The target is Retinoblastoma-like protein 1 from Methylococcaceae, possibly just one domain of it.

Target sequence: METVGSSAQIIPFPDPKRWSAIAKIYIDYLTLGDPRAAFFYLEYQLTALNLKEVPTVLKREIEREYRKRGFRGPVYFGKPW

Starting nanobody, numbered sequentially along the chain: QVQLVESGGGLVQAGGSLRLSCAASGRTSSILFMGWFRQAQGKEREFVATINVKLGRTYYTNSVKGRFTISRDDATNTVYLQMNSLKPEDTAIYYCAAAVEGYRPSGSGRYPFDYWGQGTQVTVSS

Everything said here about structures and binding comes from computational prediction, not measurement.

With p.Phe113Tyr in CDR3, the binder likely ranks far below the starting design, which stays the running best. Phe113 only grazes the target's Phe40, and with tyrosine there the complex cannot be placed reliably. So light a contact doesn't explain the drop, though the added hydroxyl may sit badly in a greasy spot.

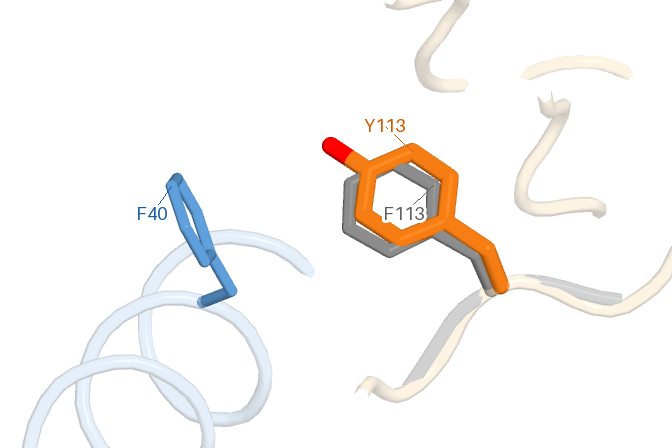
The p.Phe113Tyr site beside target Phe40, with the old side chain gray, the new one orange and target residues blue. Here and below, any dashes link polar atoms that lie close in one sampled model; a bond that most other predictions lack is treated as absent in the text.

Of the two, the running best and the CDR3 variant p.Tyr111Trp, the better predicted binder by far is the variant, so it becomes the running best. Tyr111 hydrogen-bonds to the target's Asp34 and Arg36 and rests against Arg36, Ala37 and Phe40. Tryptophan gives up those hydrogen bonds but packs against the whole patch, Asp34 included. My reading is that broad ring coverage is worth more here than a hydroxyl.

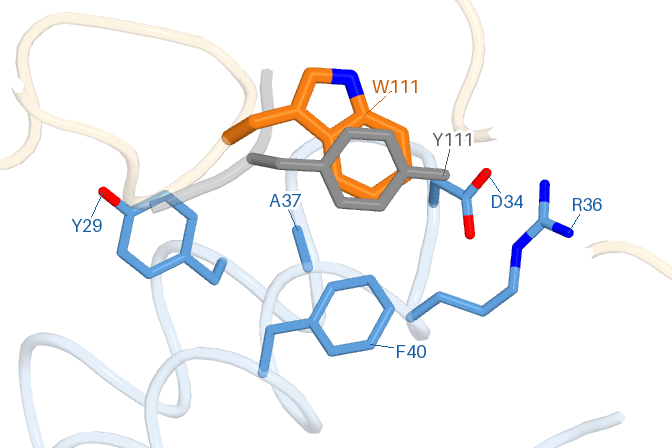
The p.Tyr111Trp site with target Tyr29, Asp34, Arg36, Ala37 and Phe40.

Predicted affinity following p.Pro112Gln in CDR3 turns out much lower. Pro112 nestles among the target's Tyr29, Ala37, Phe40 and Tyr41, whereas the glutamine variant has no dependable binding mode. Proline offers a compact nonpolar ring and stiffens the loop, and a flexible polar side chain probably sacrifices both benefits.

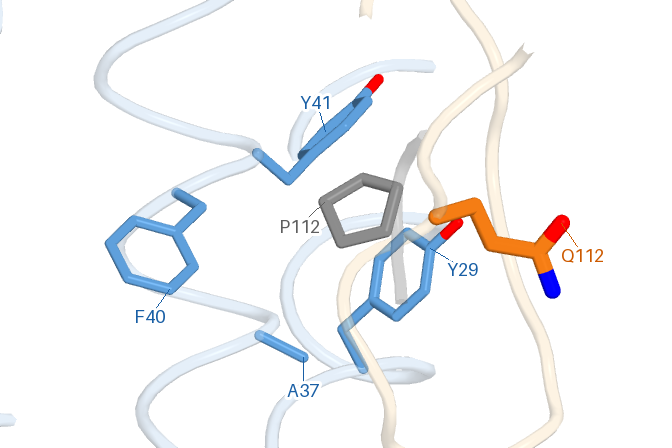
The p.Pro112Gln variant overlaid on the earlier pose, with target Tyr29, Ala37, Phe40 and Tyr41.

The thing to know about p.Leu32Phe in CDR1 plus p.Arg57Pro in CDR2 is that the pair is predicted to weaken the interaction greatly. Binder Phe32 keeps leucine's contacts with target Tyr44 and Ala48 and adds Thr47. Pro57, however, loses arginine's salt bridge to target Glu43, and the binder's Asn52 stops hydrogen-bonding to that glutamate. I suspect the lost pairing with Glu43, but this step cannot separate the mutations.

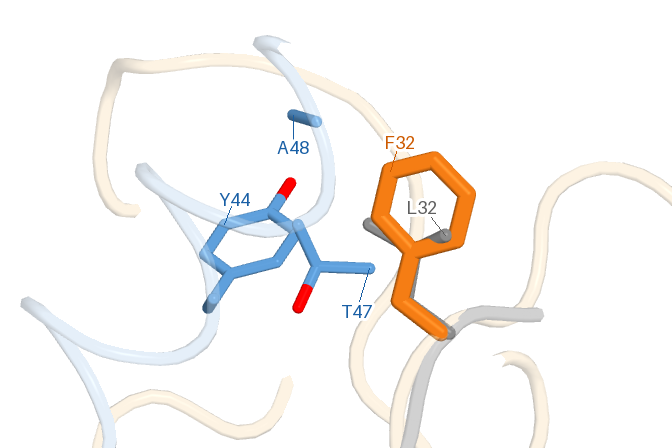
The p.Leu32Phe site with target Tyr44, Thr47 and Ala48.

Now, when it comes to p.Phe33Trp in CDR1, modelled binding gets far worse. Phe33 lies against the target's Glu43 and Tyr44, and with tryptophan no convincing complex emerges. The larger ring may simply not fit against this stretch of helix.

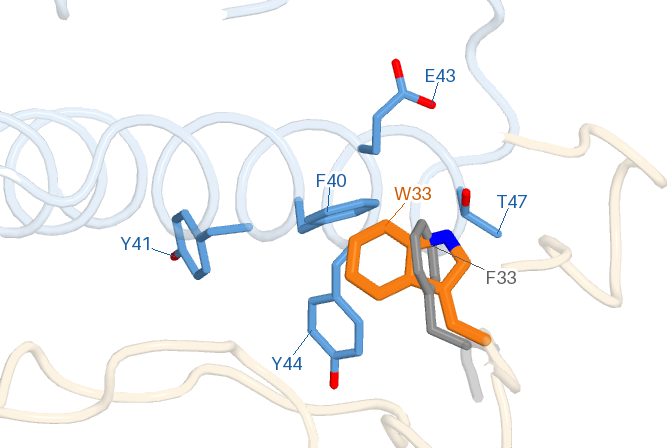
The p.Phe33Trp site with target Phe40, Tyr41, Glu43, Tyr44 and Thr47.

With p.Val100Leu in CDR3, the binder likely ranks well below the running best. Val100 hydrogen-bonds through its backbone to target Tyr44, while Leu100 has no lasting contact. The binder shifts position, and its framework Phe47 comes off target Arg36 and Phe40. Since leucine has the same backbone atoms, the effect is probably indirect, through the loop's shape.

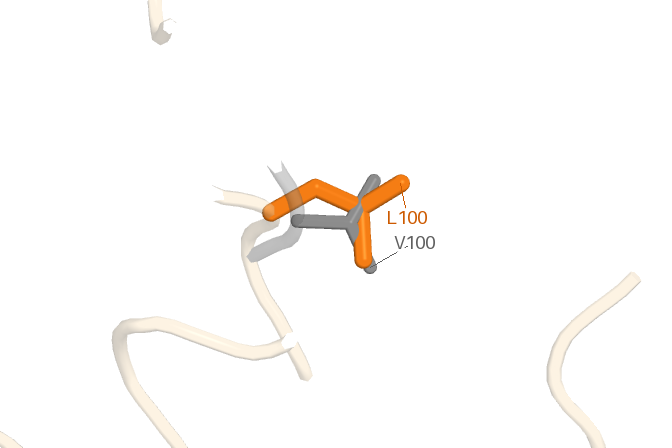
The p.Val100Leu site with the old binder overlaid on the new pose, and no target residue near enough to draw.

Of the two, the running best and the variant with p.Val100Gly and p.Arg110Leu in CDR3, the running best is expected to bind far better. Beforehand, Val100 has its backbone bond to target Tyr44, and Arg110 hydrogen-bonds to the backbone of the target's Leu32. Afterward, there is no trustworthy pose. Glycine may loosen the loop, and leucine's side chain cannot donate a hydrogen bond, so either could be responsible.

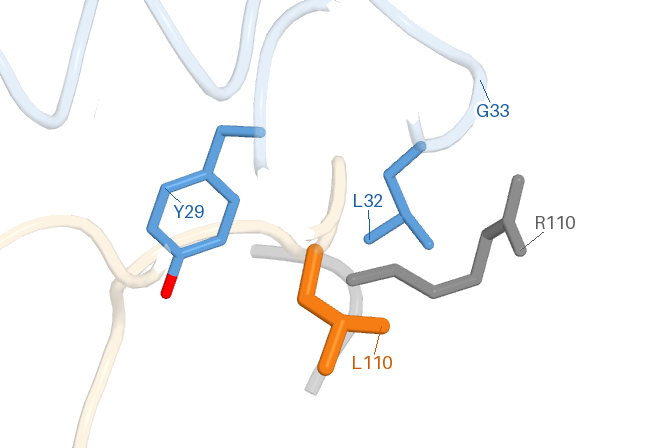
The p.Arg110Leu site, with the variant overlaid on the earlier pose, near target Tyr29, Leu32 and Gly33.

Computed affinity following p.Leu55Tyr in CDR2 and p.Pro112Ala in CDR3 comes out far lower. Leu55 just brushes target Thr47, whereas Tyr55 packs against the target's Thr47, Leu51 and Lys52 and hydrogen-bonds to the Leu51 backbone. Meanwhile, Ala112 loses proline's hold on the aromatic cluster, and binder Trp111 slips off target Asp34 and Arg36. It looks as though gains at the rim cannot pay for damage at the center, though neither mutation is tested alone.

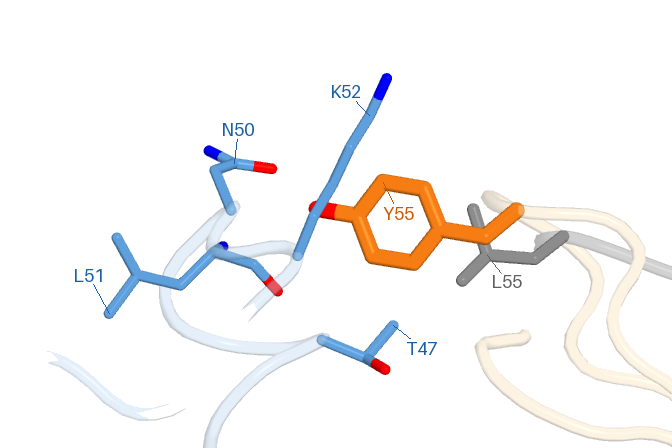
The p.Leu55Tyr site with target Thr47, Asn50, Leu51 and Lys52.

The thing to know about p.Trp111Phe is that it sharply weakens the predicted interaction. Phenylalanine still touches target Asp34, Arg36, Ala37 and Phe40, but the binder's framework residues Phe47 and Thr61 lose contact with Arg36. As both tyrosine and phenylalanine fare worse than tryptophan, the larger ring probably fills this site more completely.

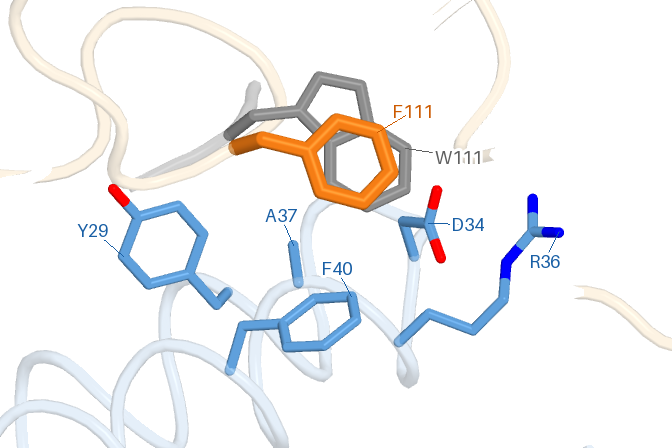
The p.Trp111Phe site with target Tyr29, Asp34, Arg36, Ala37 and Phe40.

When it comes to p.Asn52Lys in CDR2, binding is predicted to get worse. Asn52 hydrogen-bonds to the target's Glu43 and Thr47, while lysine only leans on Thr47. You might expect a positive charge to suit the glutamate, but no salt bridge appears. The short amide seems better placed to reach both partners.

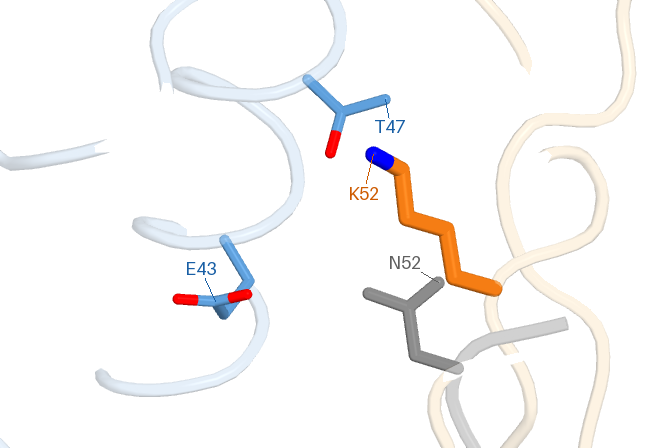
The p.Asn52Lys site with target Glu43 and Thr47.

With p.Ser29Asp and p.Phe33Gly in CDR1, the binder likely ranks above the running best, and both mutations are carried forward. Binder position 29 has no stable target contact before or after. Gly33 gives up phenylalanine's packing on target Glu43 and Tyr44, retaining only a faint touch on Tyr44. The binder's Ala99 and Phe113 now pack against that tyrosine, while Val100 and Gly102 lose their backbone bonds to it. Removing the ring plausibly lets CDR3 settle differently around Tyr44, but the credit belongs to the pair.

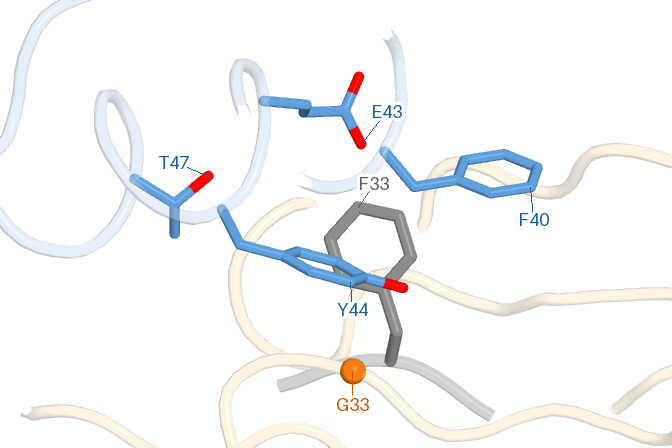
The p.Phe33Gly site with target Phe40, Glu43, Tyr44 and Thr47.

Of the two, the running best and the CDR2 variant p.Thr50Trp, the better predicted binder is the running best. Thr50 sits on target Phe40. Tryptophan keeps that contact, extends to Glu43 and Tyr44, and hydrogen-bonds to Tyr44. However, binder Tyr59 loses its contacts with target Phe39 and Glu43, including a hydrogen bond, so the big ring seems to make its gains by displacing a useful neighbor.

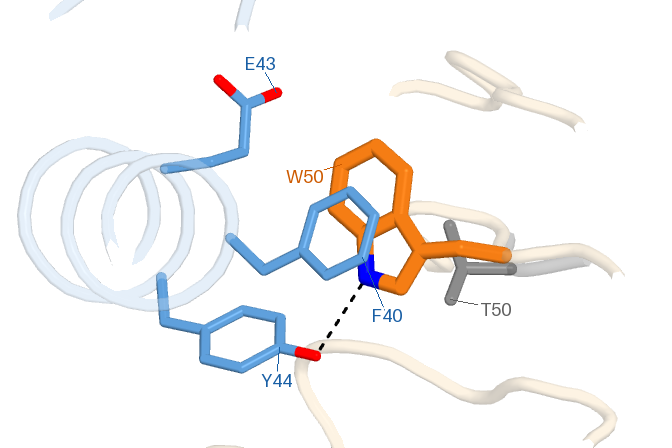
The p.Thr50Trp site with target Phe40, Glu43 and Tyr44.

Predicted affinity following p.Arg27Lys in CDR1 turns out essentially unchanged, and the running best keeps its arginine. Neither side chain stays in contact with the target, and both are positive, so there is little reason to expect a difference.

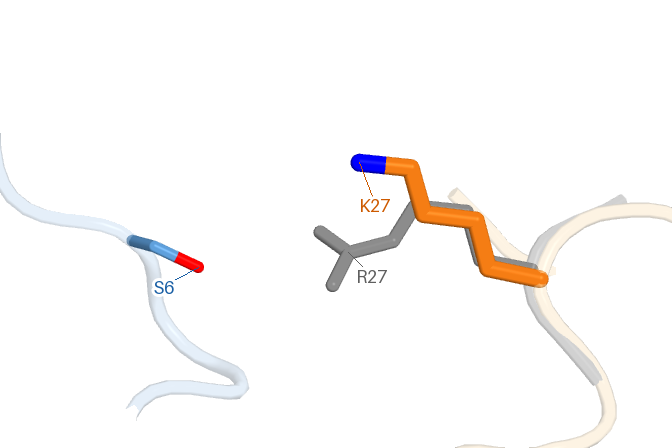
The p.Arg27Lys site with target Ser6.

The thing to know about p.Gly33Val in CDR1 together with p.Trp111Phe in CDR3 is that they weaken the modelled interaction considerably. Where glycine grazes target Tyr44, valine also grazes Glu43 and Thr47, without packing firmly. Phe111 loses tryptophan's contact with target Asp34, and binder Tyr59 loses its hydrogen bond to Glu43. Since p.Trp111Phe was already costly alone, this step says little about valine.

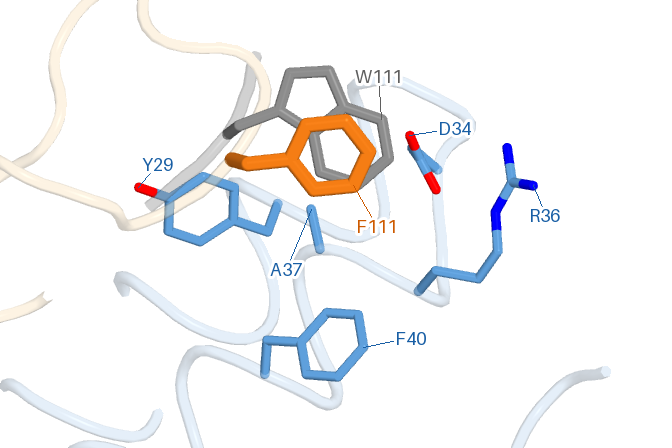
The p.Trp111Phe site with target Tyr29, Asp34, Arg36, Ala37 and Phe40.

Now, when it comes to p.Tyr59His in CDR2, predicted binding gets better, making this the running best. Like tyrosine, histidine packs against target Phe39, Phe40, Lys79 and Trp81 and hydrogen-bonds to Glu43. It no longer packs on Glu43 but adds a hydrogen bond to Lys79, and binder Phe47 regains contact with Trp81. A small ring that can both donate and accept hydrogen bonds appears well suited to an aromatic patch bordered by opposite charges.

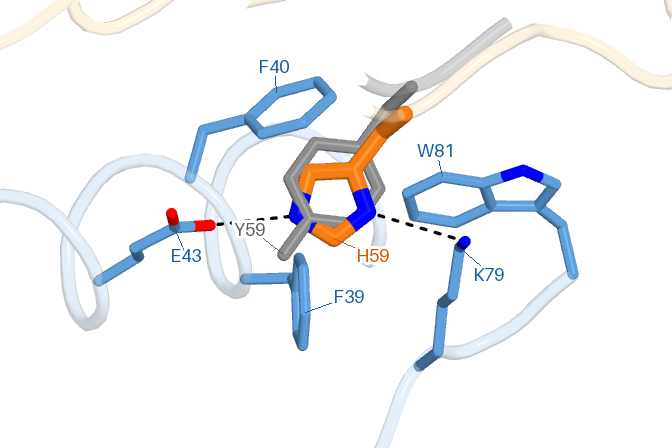
The p.Tyr59His site with target Phe39, Phe40, Glu43, Lys79 and Trp81.

With p.Phe113His in CDR3, the binder likely ranks far below the running best. Phe113 by now packs against target Tyr44, and the histidine variant yields no reliable complex. Taken with the earlier tyrosine result, this suggests the position needs a fully nonpolar ring, perhaps partly to support CDR3 itself.

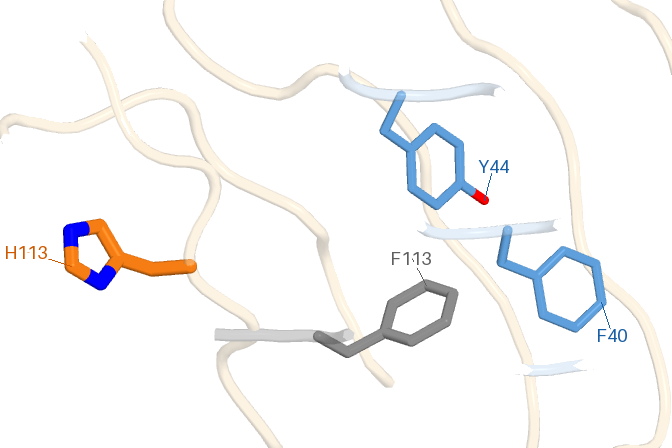
The p.Phe113His variant overlaid on the earlier pose, with target Phe40 and Tyr44.

Of the two, the running best and the variant with p.His59Phe in CDR2 and p.Pro112Phe in CDR3, the running best is predicted to bind much better. Phe59 keeps the packing but cannot form histidine's hydrogen bonds to target Glu43 and Lys79. Phe112 loses proline's contact with target Tyr41, and binder Trp111 comes away from Asp34 and Ala37. Lost polar bonds and crowding in CDR3 are both plausible causes.

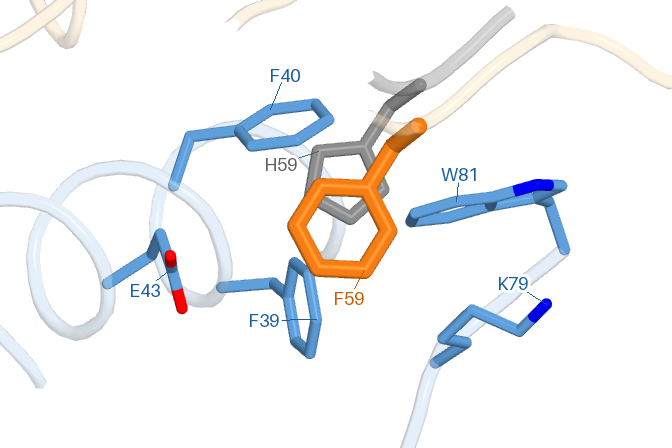
The p.His59Phe site with target Phe39, Phe40, Glu43, Lys79 and Trp81.

Computed affinity following p.Asn52Val in CDR2 turns out far lower. Valine still touches the target's Glu43 and Thr47, but packing replaces asparagine's hydrogen bonds. Lysine lost the same bonds and also fared worse, so the bonding itself probably matters more than filling the space.

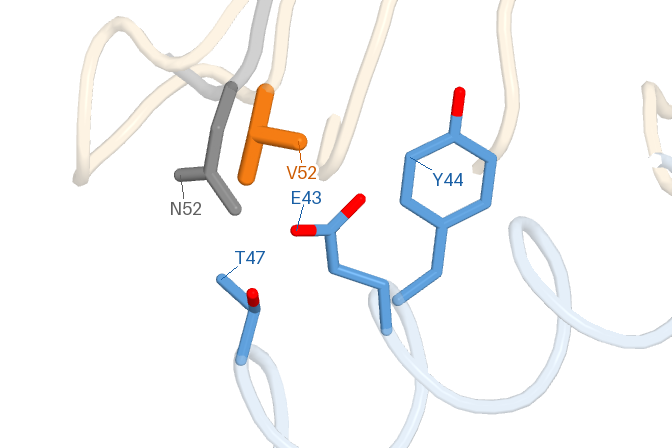
The p.Asn52Val site with target Glu43, Tyr44 and Thr47.

The thing to know about p.Ser106Gly in CDR3 is that it leaves the predicted interaction about where it was, so it is not carried forward. Serine only skims target Ile25, and glycine makes no persistent contact, so there is apparently little to lose.

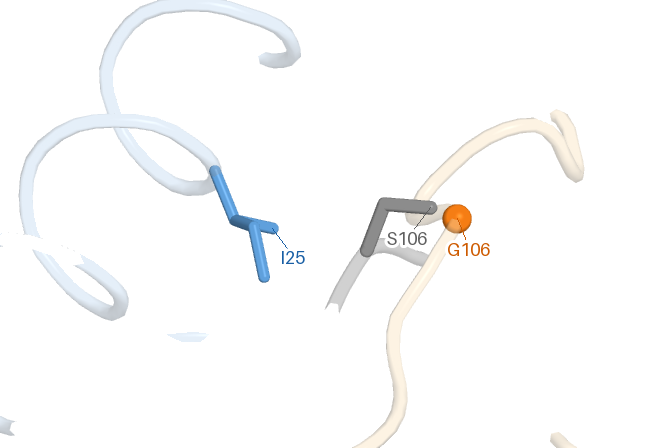
The p.Ser106Gly site with target Ile25.

The best design overall carries p.Ser29Asp, p.Phe33Gly, p.Tyr59His and p.Tyr111Trp. It has a confidently modelled interface and is predicted to bind far better than the starting nanobody.

Final sequence: QVQLVESGGGLVQAGGSLRLSCAASGRTDSILGMGWFRQAQGKEREFVATINVKLGRTHYTNSVKGRFTISRDDATNTVYLQMNSLKPEDTAIYYCAAAVEGYRPSGSGRWPFDYWGQGTQVTVSS

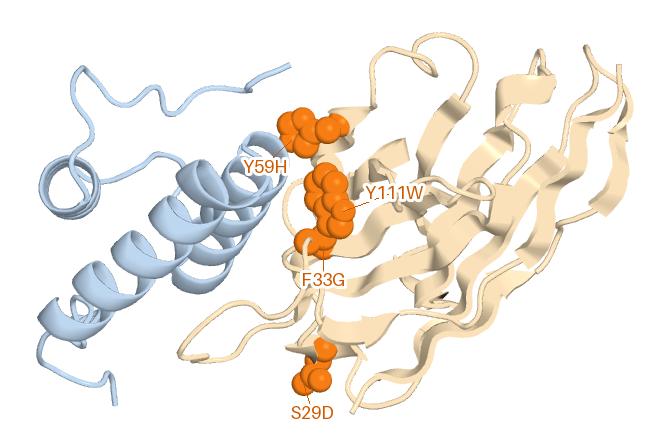
The final complex, with the target pale blue, the binder pale orange and side chains that differ from the start as orange spheres.

So what does this target want? The predictions favor close nonpolar packing around its Phe40 and Tyr44. In the binder's CDR3, that means a broad tryptophan at 111 over target Asp34, Arg36, Ala37 and Phe40, a compact proline at 112 among Tyr29, Phe40 and Tyr41, and a phenylalanine at 113 against Tyr44. The binder's Leu32 and Ala99 also cover Tyr44, while its Phe47 rests on Phe40 and Trp81.

Around target Glu43, the predictions favor well-placed polar partners from CDR2: Asn52 bonding to Glu43 and Thr47, His59 bonding to Glu43 and Lys79, and probably the Arg57 salt bridge. Nearby, they favor leaving room, with threonine at binder position 50 and glycine at 33, although that glycine was only tested alongside Asp29.

The changes to avoid, on these predictions, are tryptophan at binder positions 33 or 50, a smaller ring at 111, polar rings at 113, and replacing Asn52, Val100 or Pro112. Extra contacts are a poor guide by themselves, since several variants gain them while disturbing a neighbor and end up as weaker predicted binders.